Researcher: The target is a cupin type-2 domain-containing protein from Neiella, possibly just one domain of it: MGRIFDISVKQGIAISTLFGDTEPAALPHQGWQIETHSAAGIDYALLTATESAVEFPLHADDNAWFGYVVAGAGELLLGDQNSLTESVTYQTGDVIVFQPGTFHGWKVASSETKLLFAKPT

The starting binder is a nanobody, numbered sequentially along its chain: DVQLVESGGGLVQPGGSLRLSCAASGDVFGLGIMGWYRQAPGKQRELVATIGLFGSTYYADSVKGRFTISRDNAKNTVYLQMNSLRPEDTAVYYCNAIRPRGLLDYVQYWGQGTLVTVSS

Predicted starting complex, target first:
Amino acid sequence: MGRIFDISVKQGIAISTLFGDTEPAALPHQGWQIETHSAAGIDYALLTATESAVEFPLHADDNAWFGYVVAGAGELLLGDQNSLTESVTYQTGDVIVFQPGTFHGWKVASSETKLLFAKPT
Amino acid sequence: DVQLVESGGGLVQPGGSLRLSCAASGDVFGLGIMGWYRQAPGKQRELVATIGLFGSTYYADSVKGRFTISRDNAKNTVYLQMNSLRPEDTAVYYCNAIRPRGLLDYVQYWGQGTLVTVSS
Repeated sequence: MGRIFDISVKQGIAISTLFGDTEPAALPHQGWQIETHSAAGIDYALLTATESAVEFPLHADDNAWFGYVVAGAGELLLGDQNSLTESVTYQTGDVIVFQPGTFHGWKVASSETKLLFAKPT
Repeated sequence: DVQLVESGGGLVQPGGSLRLSCAASGDVFGLGIMGWYRQAPGKQRELVATIGLFGSTYYADSVKGRFTISRDNAKNTVYLQMNSLRPEDTAVYYCNAIRPRGLLDYVQYWGQGTLVTVSS
């Protein structure tokens, strides 16, 4: 797992562990887990899934999120709470930014999926 | 609030078929995942099958090829077609629905269950 380097002119360098201090939590929809972490004024979330995971249902968050596809490929689902309006493929290395209130979900198409998200605290 | 009402359970001989239905009523908007669990006497409740709004399905290994889940989104109803039934399929079958309210916030709803008995 990675480390967070908190660097400032005033306080120097502090190092903490990004993830791995707690067990990932299983989500109620099959095949998905989430791990969260907060450090240095940033909230992080790591979504992981196996190849057999069901769709991650459409949901929205009140916050904007910066996302990065650490591993995997599949479909990003866009819509409202009950209706799909569009989908696009994603792959490892893609950056995906969600504005507040944007309904989205995921379908996996690879053996391993890791989606890293971050926002200011 | 959401209510889930199962129907279609009963007594059937090995090799037979049953079709379970689960109708959701009340505040049914946003039930992103629906599915079926079962619990046999003396065992933990186990996942049987789930289906998403957009057709993604999952089946437990013990039922693959014999059971088919389907969903009518306009009626907020999920179905389980159970073919080639075996005595080990005997259980109370529970309908489940999941409403996401956020990334870490999910509400689950459960039906009261319908008994399926597979016996000679």

How does it sit?

Modeller: All the structures and binding effects here come from computation, not measurement. The binder's CDR1 lies against target Q81, N82 and P57. CDR2 hydrogen-bonds to target E55 and K107, with its F54 among target L58, L77 and L84. CDR3 covers target L27 to H29 and reaches I34, L47 and H59.

Researcher: What do L31F and S56L do in the opening round?

Modeller: Predicted binding is greatly reduced, and no reliable pose emerges. Binder L31 only grazes target N82, whereas binder S56 hydrogen-bonds to target E55. Leucine has no hydroxyl to offer, which may matter, though the two edits cannot be separated.

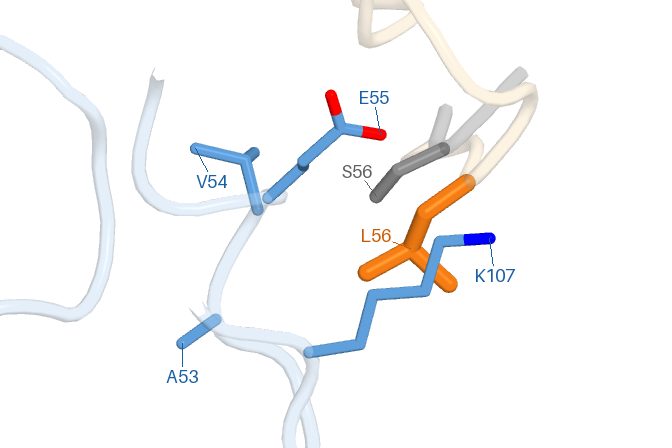
S56L near target V54, E55 and K107, with the old side chain gray, the new one orange and target residues blue. Each close-up shows one of several predicted models, with close polar atoms joined by dashes; some don't hold up in repeat predictions, and the text doesn't count them.

Researcher: And Y106E, in CDR3?

Modeller: It sharply reduces predicted binding. The tyrosine rests on target L27, P28 and H29, while the glutamate variant has no dependable pose. A charged side chain probably suits that largely nonpolar patch poorly. The starting design remains the incumbent.

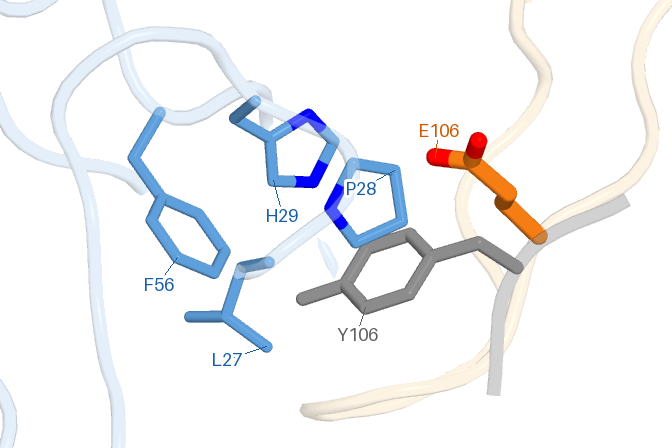
Y106E beside target L27, P28 and H29.

Researcher: What about L53R with L103F?

Modeller: Predicted binding is improved, so both edits carry forward. Binder R53 keeps the backbone hydrogen bond to target E55 and adds a bond to the backbone of target N82. Binder L103 touches target I34 and L47; F103 leaves I34 and settles among A45, L47, H59, D61 and W65, its backbone bonding to D61. The ring plausibly fills this pocket better, but either edit could supply the gain.

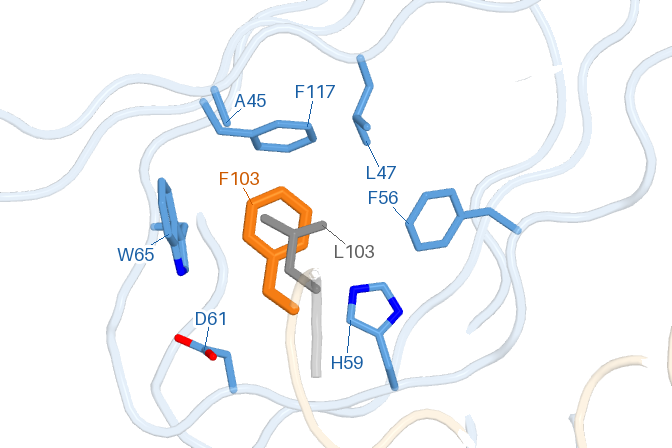
L103F among target A45, L47, H59, D61 and W65.

Researcher: How does P100Q fare?

Modeller: It improves predicted binding and joins the incumbent. Like the proline, binder Q100 lies against target P57 and H59, but it also hydrogen-bonds to target H29. Nearby, binder F103 now reaches target F117. The amide seems to add a polar contact while preserving the packing.

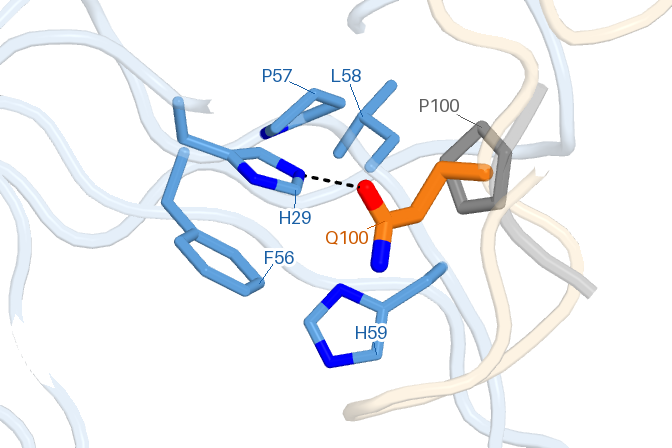
P100Q near target H29, P57 and H59.

Researcher: Suppose the next round makes Q100E and Y106D.

Modeller: Predicted binding is heavily reduced. With no trustworthy pose, I can only reason from what is replaced: the amide bonded to target H29 and the ring on target L27 to H29. Acid at binder position 106 echoes Y106E, so Q100E need not be responsible.

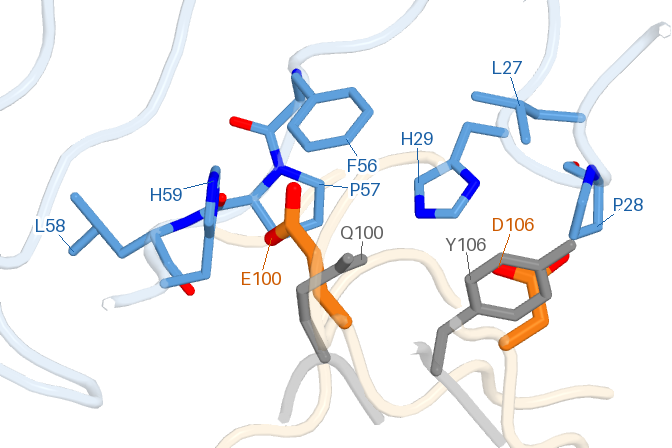
Q100E and Y106D near target L27, P28, H29 and P57, with the variant laid onto the earlier design's pose.

Researcher: What happens with F29N and G102S?

Modeller: The pair improves predicted binding, and both are kept. In CDR1, binder F29 leans on target Q81 and N82, whereas N29 hydrogen-bonds to N82, a natural pairing of amides. In CDR3, binder G102 hardly meets target H59 and A60, while S102 sits against D61. Both new residues suit polar surroundings, though their separate contributions are unknown.

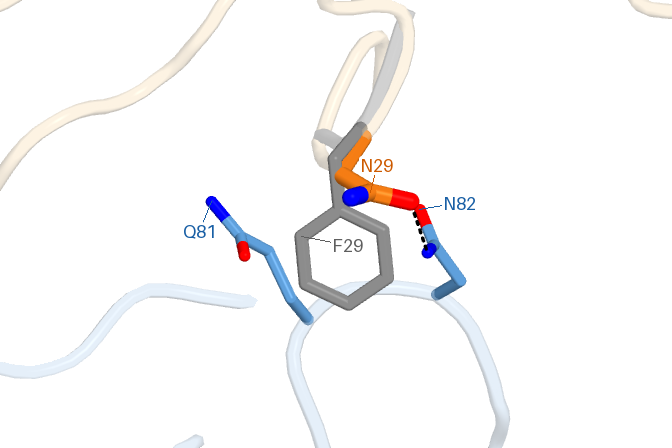
F29N beside target Q81 and N82.

Researcher: What does F103M do?

Modeller: It leaves predicted binding essentially unchanged. Methionine retains target A45, L47, W65 and F117 and the backbone bond to D61, but loses H59 and W106. Binder L104 shifts from target W65 to I34 and T36. A flexible hydrophobic chain apparently serves as well as a ring here. The incumbent keeps F103.

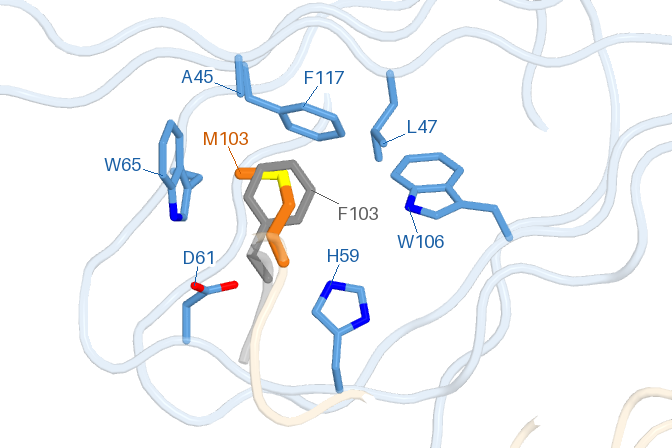
F103M among target A45, L47, W65 and F117.

Researcher: And F54P with Y58W, both in CDR2?

Modeller: Predicted binding is reduced by a wide margin. Binder F54 makes backbone hydrogen bonds to target E55 and K107 and nestles against L58, S83 and L84; proline keeps only the L84 contact. Binder W58 trades the tyrosine's packing on target Q30 and S52 for V54 and a bond to the S52 backbone. Proline lacks a backbone NH and may distort the loop, since binder R53 also loses its bond to target E55.

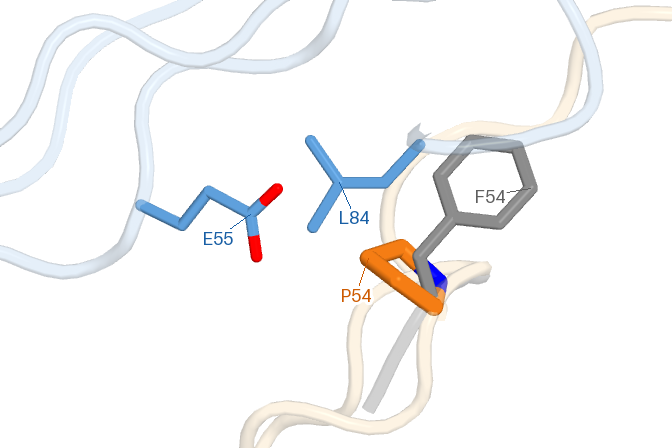
F54P near target E55 and L84, with the old binder laid onto the new pose.

Researcher: What comes of Y106F?

Modeller: Predicted binding is about the same. Phenylalanine covers target L27, P28 and H29 just as tyrosine does, suggesting that the hydroxyl is dispensable. The incumbent retains Y106.

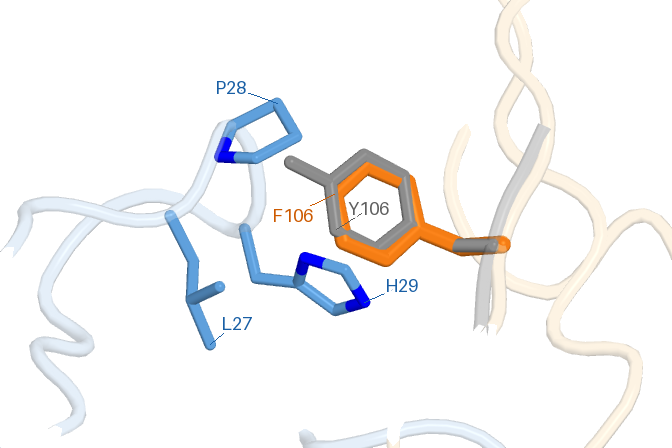
Y106F against target L27, P28 and H29.

Researcher: How about I98Y, also in CDR3?

Modeller: That edit reduces predicted binding. Tyrosine keeps the isoleucine's contacts with target P28 and H29, adds P57 and hydrogen-bonds to H29. However, binder Y106 loses target L27 and H29, and binder T50 loses target Q30. The larger ring may gain its contacts by crowding its neighbours.

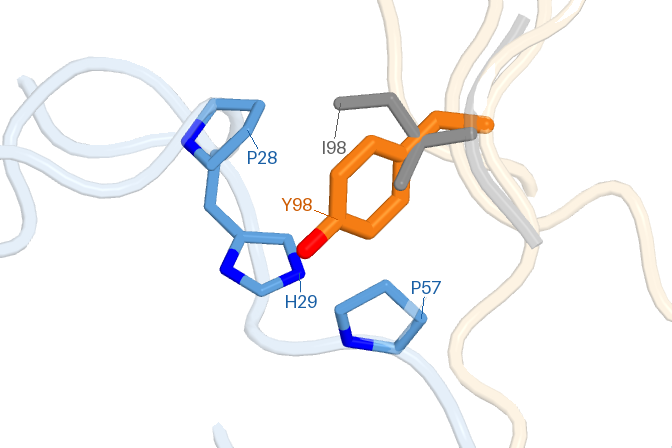
I98Y beside target P28, H29 and P57.

Researcher: Take R53P together with S56E.

Modeller: Predicted binding is strongly reduced. Proline gives up the arginine's bonds to target E55 and N82, and binder F54 loses its backbone bond to E55 too. Binder E56 forms a salt bridge with target K107, but puts a negative charge near target E55, where the serine hydrogen-bonds. The salt bridge seems too little to offset the rest.

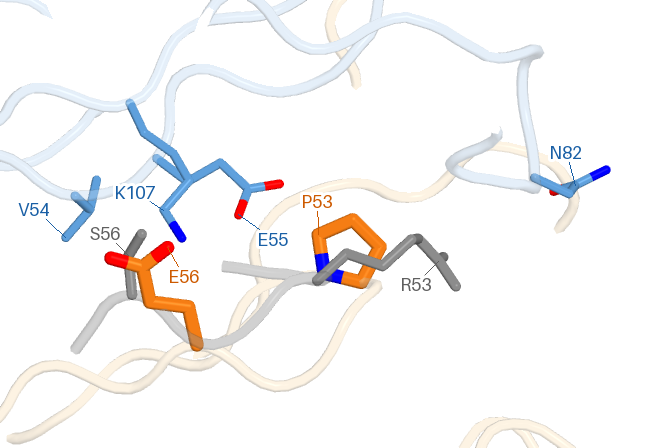
S56E and R53P near target E55, N82 and K107.

Researcher: What about a round with F54D and I98F?

Modeller: Predicted binding is much reduced, with no credible pose to inspect. Aspartate replaces a ring lying against target L58 and L84 and could bring like charge near target E55. Phenylalanine adds bulk by target P28 and H29, as I98Y does. Either could contribute.

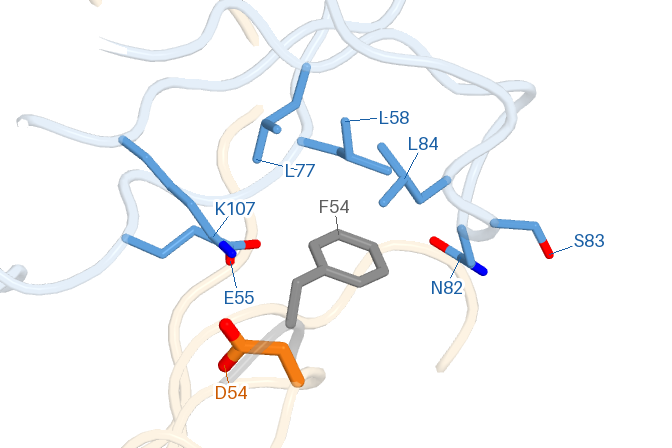
F54D near target E55, L58, L84 and K107.

Researcher: And G32D with R53F?

Modeller: Together they reduce predicted binding. Binder D32 rests on target P57, which the glycine only brushes. Binder F53 keeps the backbone bond to target E55 and still touches N82, but cannot hydrogen-bond through its side chain. Binder F54 also loses its bond to target K107. These polar losses may explain the result.

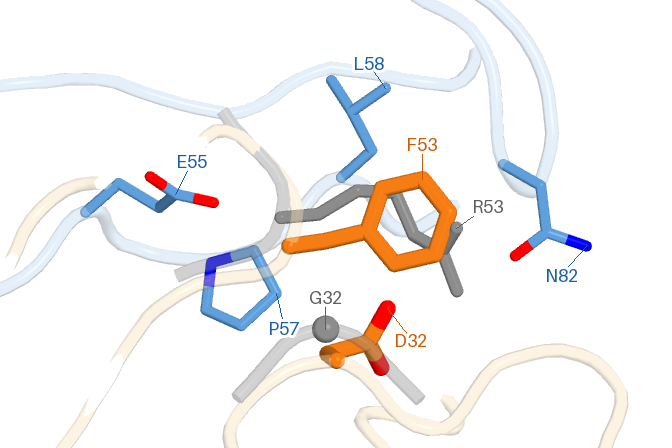
R53F and G32D near target E55, P57 and N82.

Researcher: What does N29D do?

Modeller: Predicted binding is effectively unchanged. Aspartate preserves the hydrogen bond to target N82 and also touches Q81, so this position appears to accept either an amide or an acid. The incumbent keeps N29.

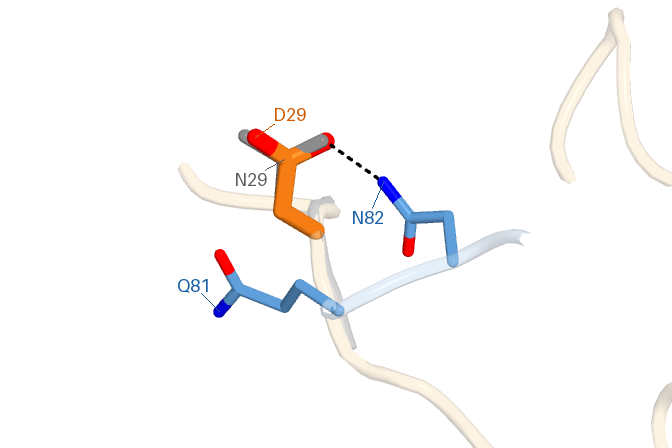
N29D beside target Q81 and N82.

Researcher: How do G55I and S56K fare?

Modeller: With those edits, predicted binding is reduced. Binder position 55 scarcely reaches target E55 as either residue. Binder K56 abandons the serine's bonds to target E55 and bonds to the backbone of target E51 and A53 instead. Lysine may be too long for the serine's role, though replacing glycine could also strain the loop.

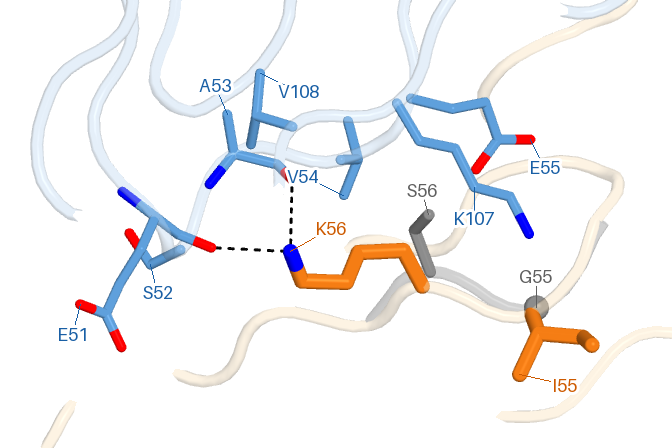
S56K and G55I near target E51, A53, V54 and E55.

Researcher: And G30Y with Y106M?

Modeller: They bring greatly reduced predicted binding. Binder M106 still covers target L27, P28 and H29. Binder Y30 hydrogen-bonds to target Q81, but the glycine's backbone bond to target N82 disappears, as does the bond from binder N29. That points to a disturbed CDR1, without clearing the methionine.

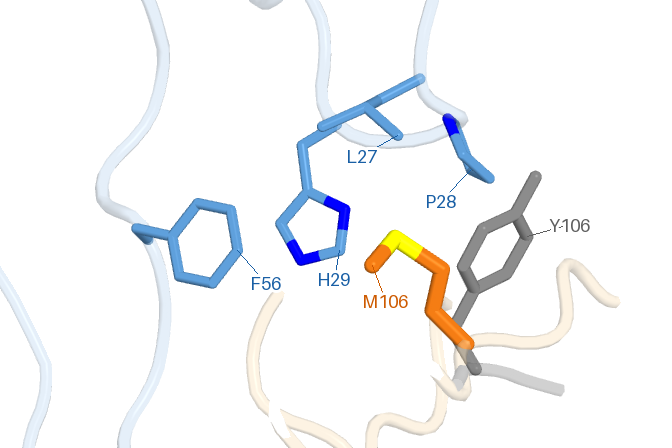
Y106M against target L27, P28 and H29.

Researcher: Which design comes out best overall?

Modeller: The incumbent carrying F29N, L53R, P100Q, G102S and L103F, whose predicted binding is greatly improved over the start, with a confidently modelled interface: DVQLVESGGGLVQPGGSLRLSCAASGDVNGLGIMGWYRQAPGKQRELVATIGRFGSTYYADSVKGRFTISRDNAKNTVYLQMNSLRPEDTAVYYCNAIRQRSFLDYVQYWGQGTLVTVSS

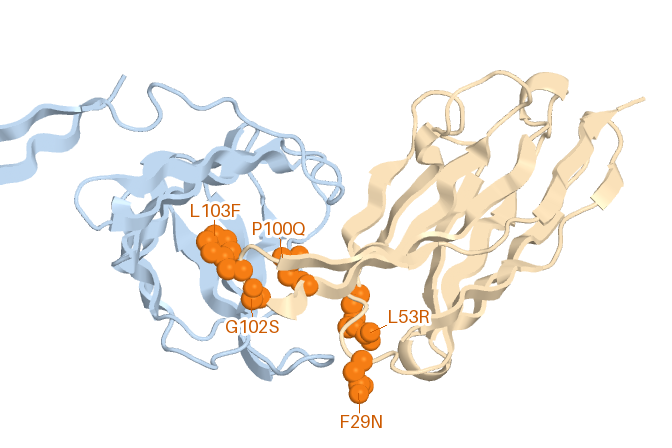
The final complex, with the target pale blue, the binder pale orange and side chains that differ from the start as orange spheres.

Researcher: So what does this target want from a binder?

Modeller: The predictions favor hydrogen bonds along target E55 and N82, combined with hydrophobic packing from CDR3. In CDR2, that means binder R53 for N82, F54 against target L58 and L84, and a small polar S56 at E55. In CDR1, asparagine or aspartate at 29 and glycine at 30 engage target N82.

In CDR3, they favor phenylalanine or methionine at 103 for the pocket around target L47, W65 and F117, and tyrosine or phenylalanine at 106 over target L27 to H29. Binder Q100 bonds to target H29, S102 meets target D61, and I98 fares better than tyrosine.

Avoid acid at binder position 106 and aromatic bulk at 98. On the weaker evidence of paired edits, also avoid proline at 53 or 54, acid at 54, larger residues at 56 and bulk at 30. New contacts are not expected to help when they displace this network.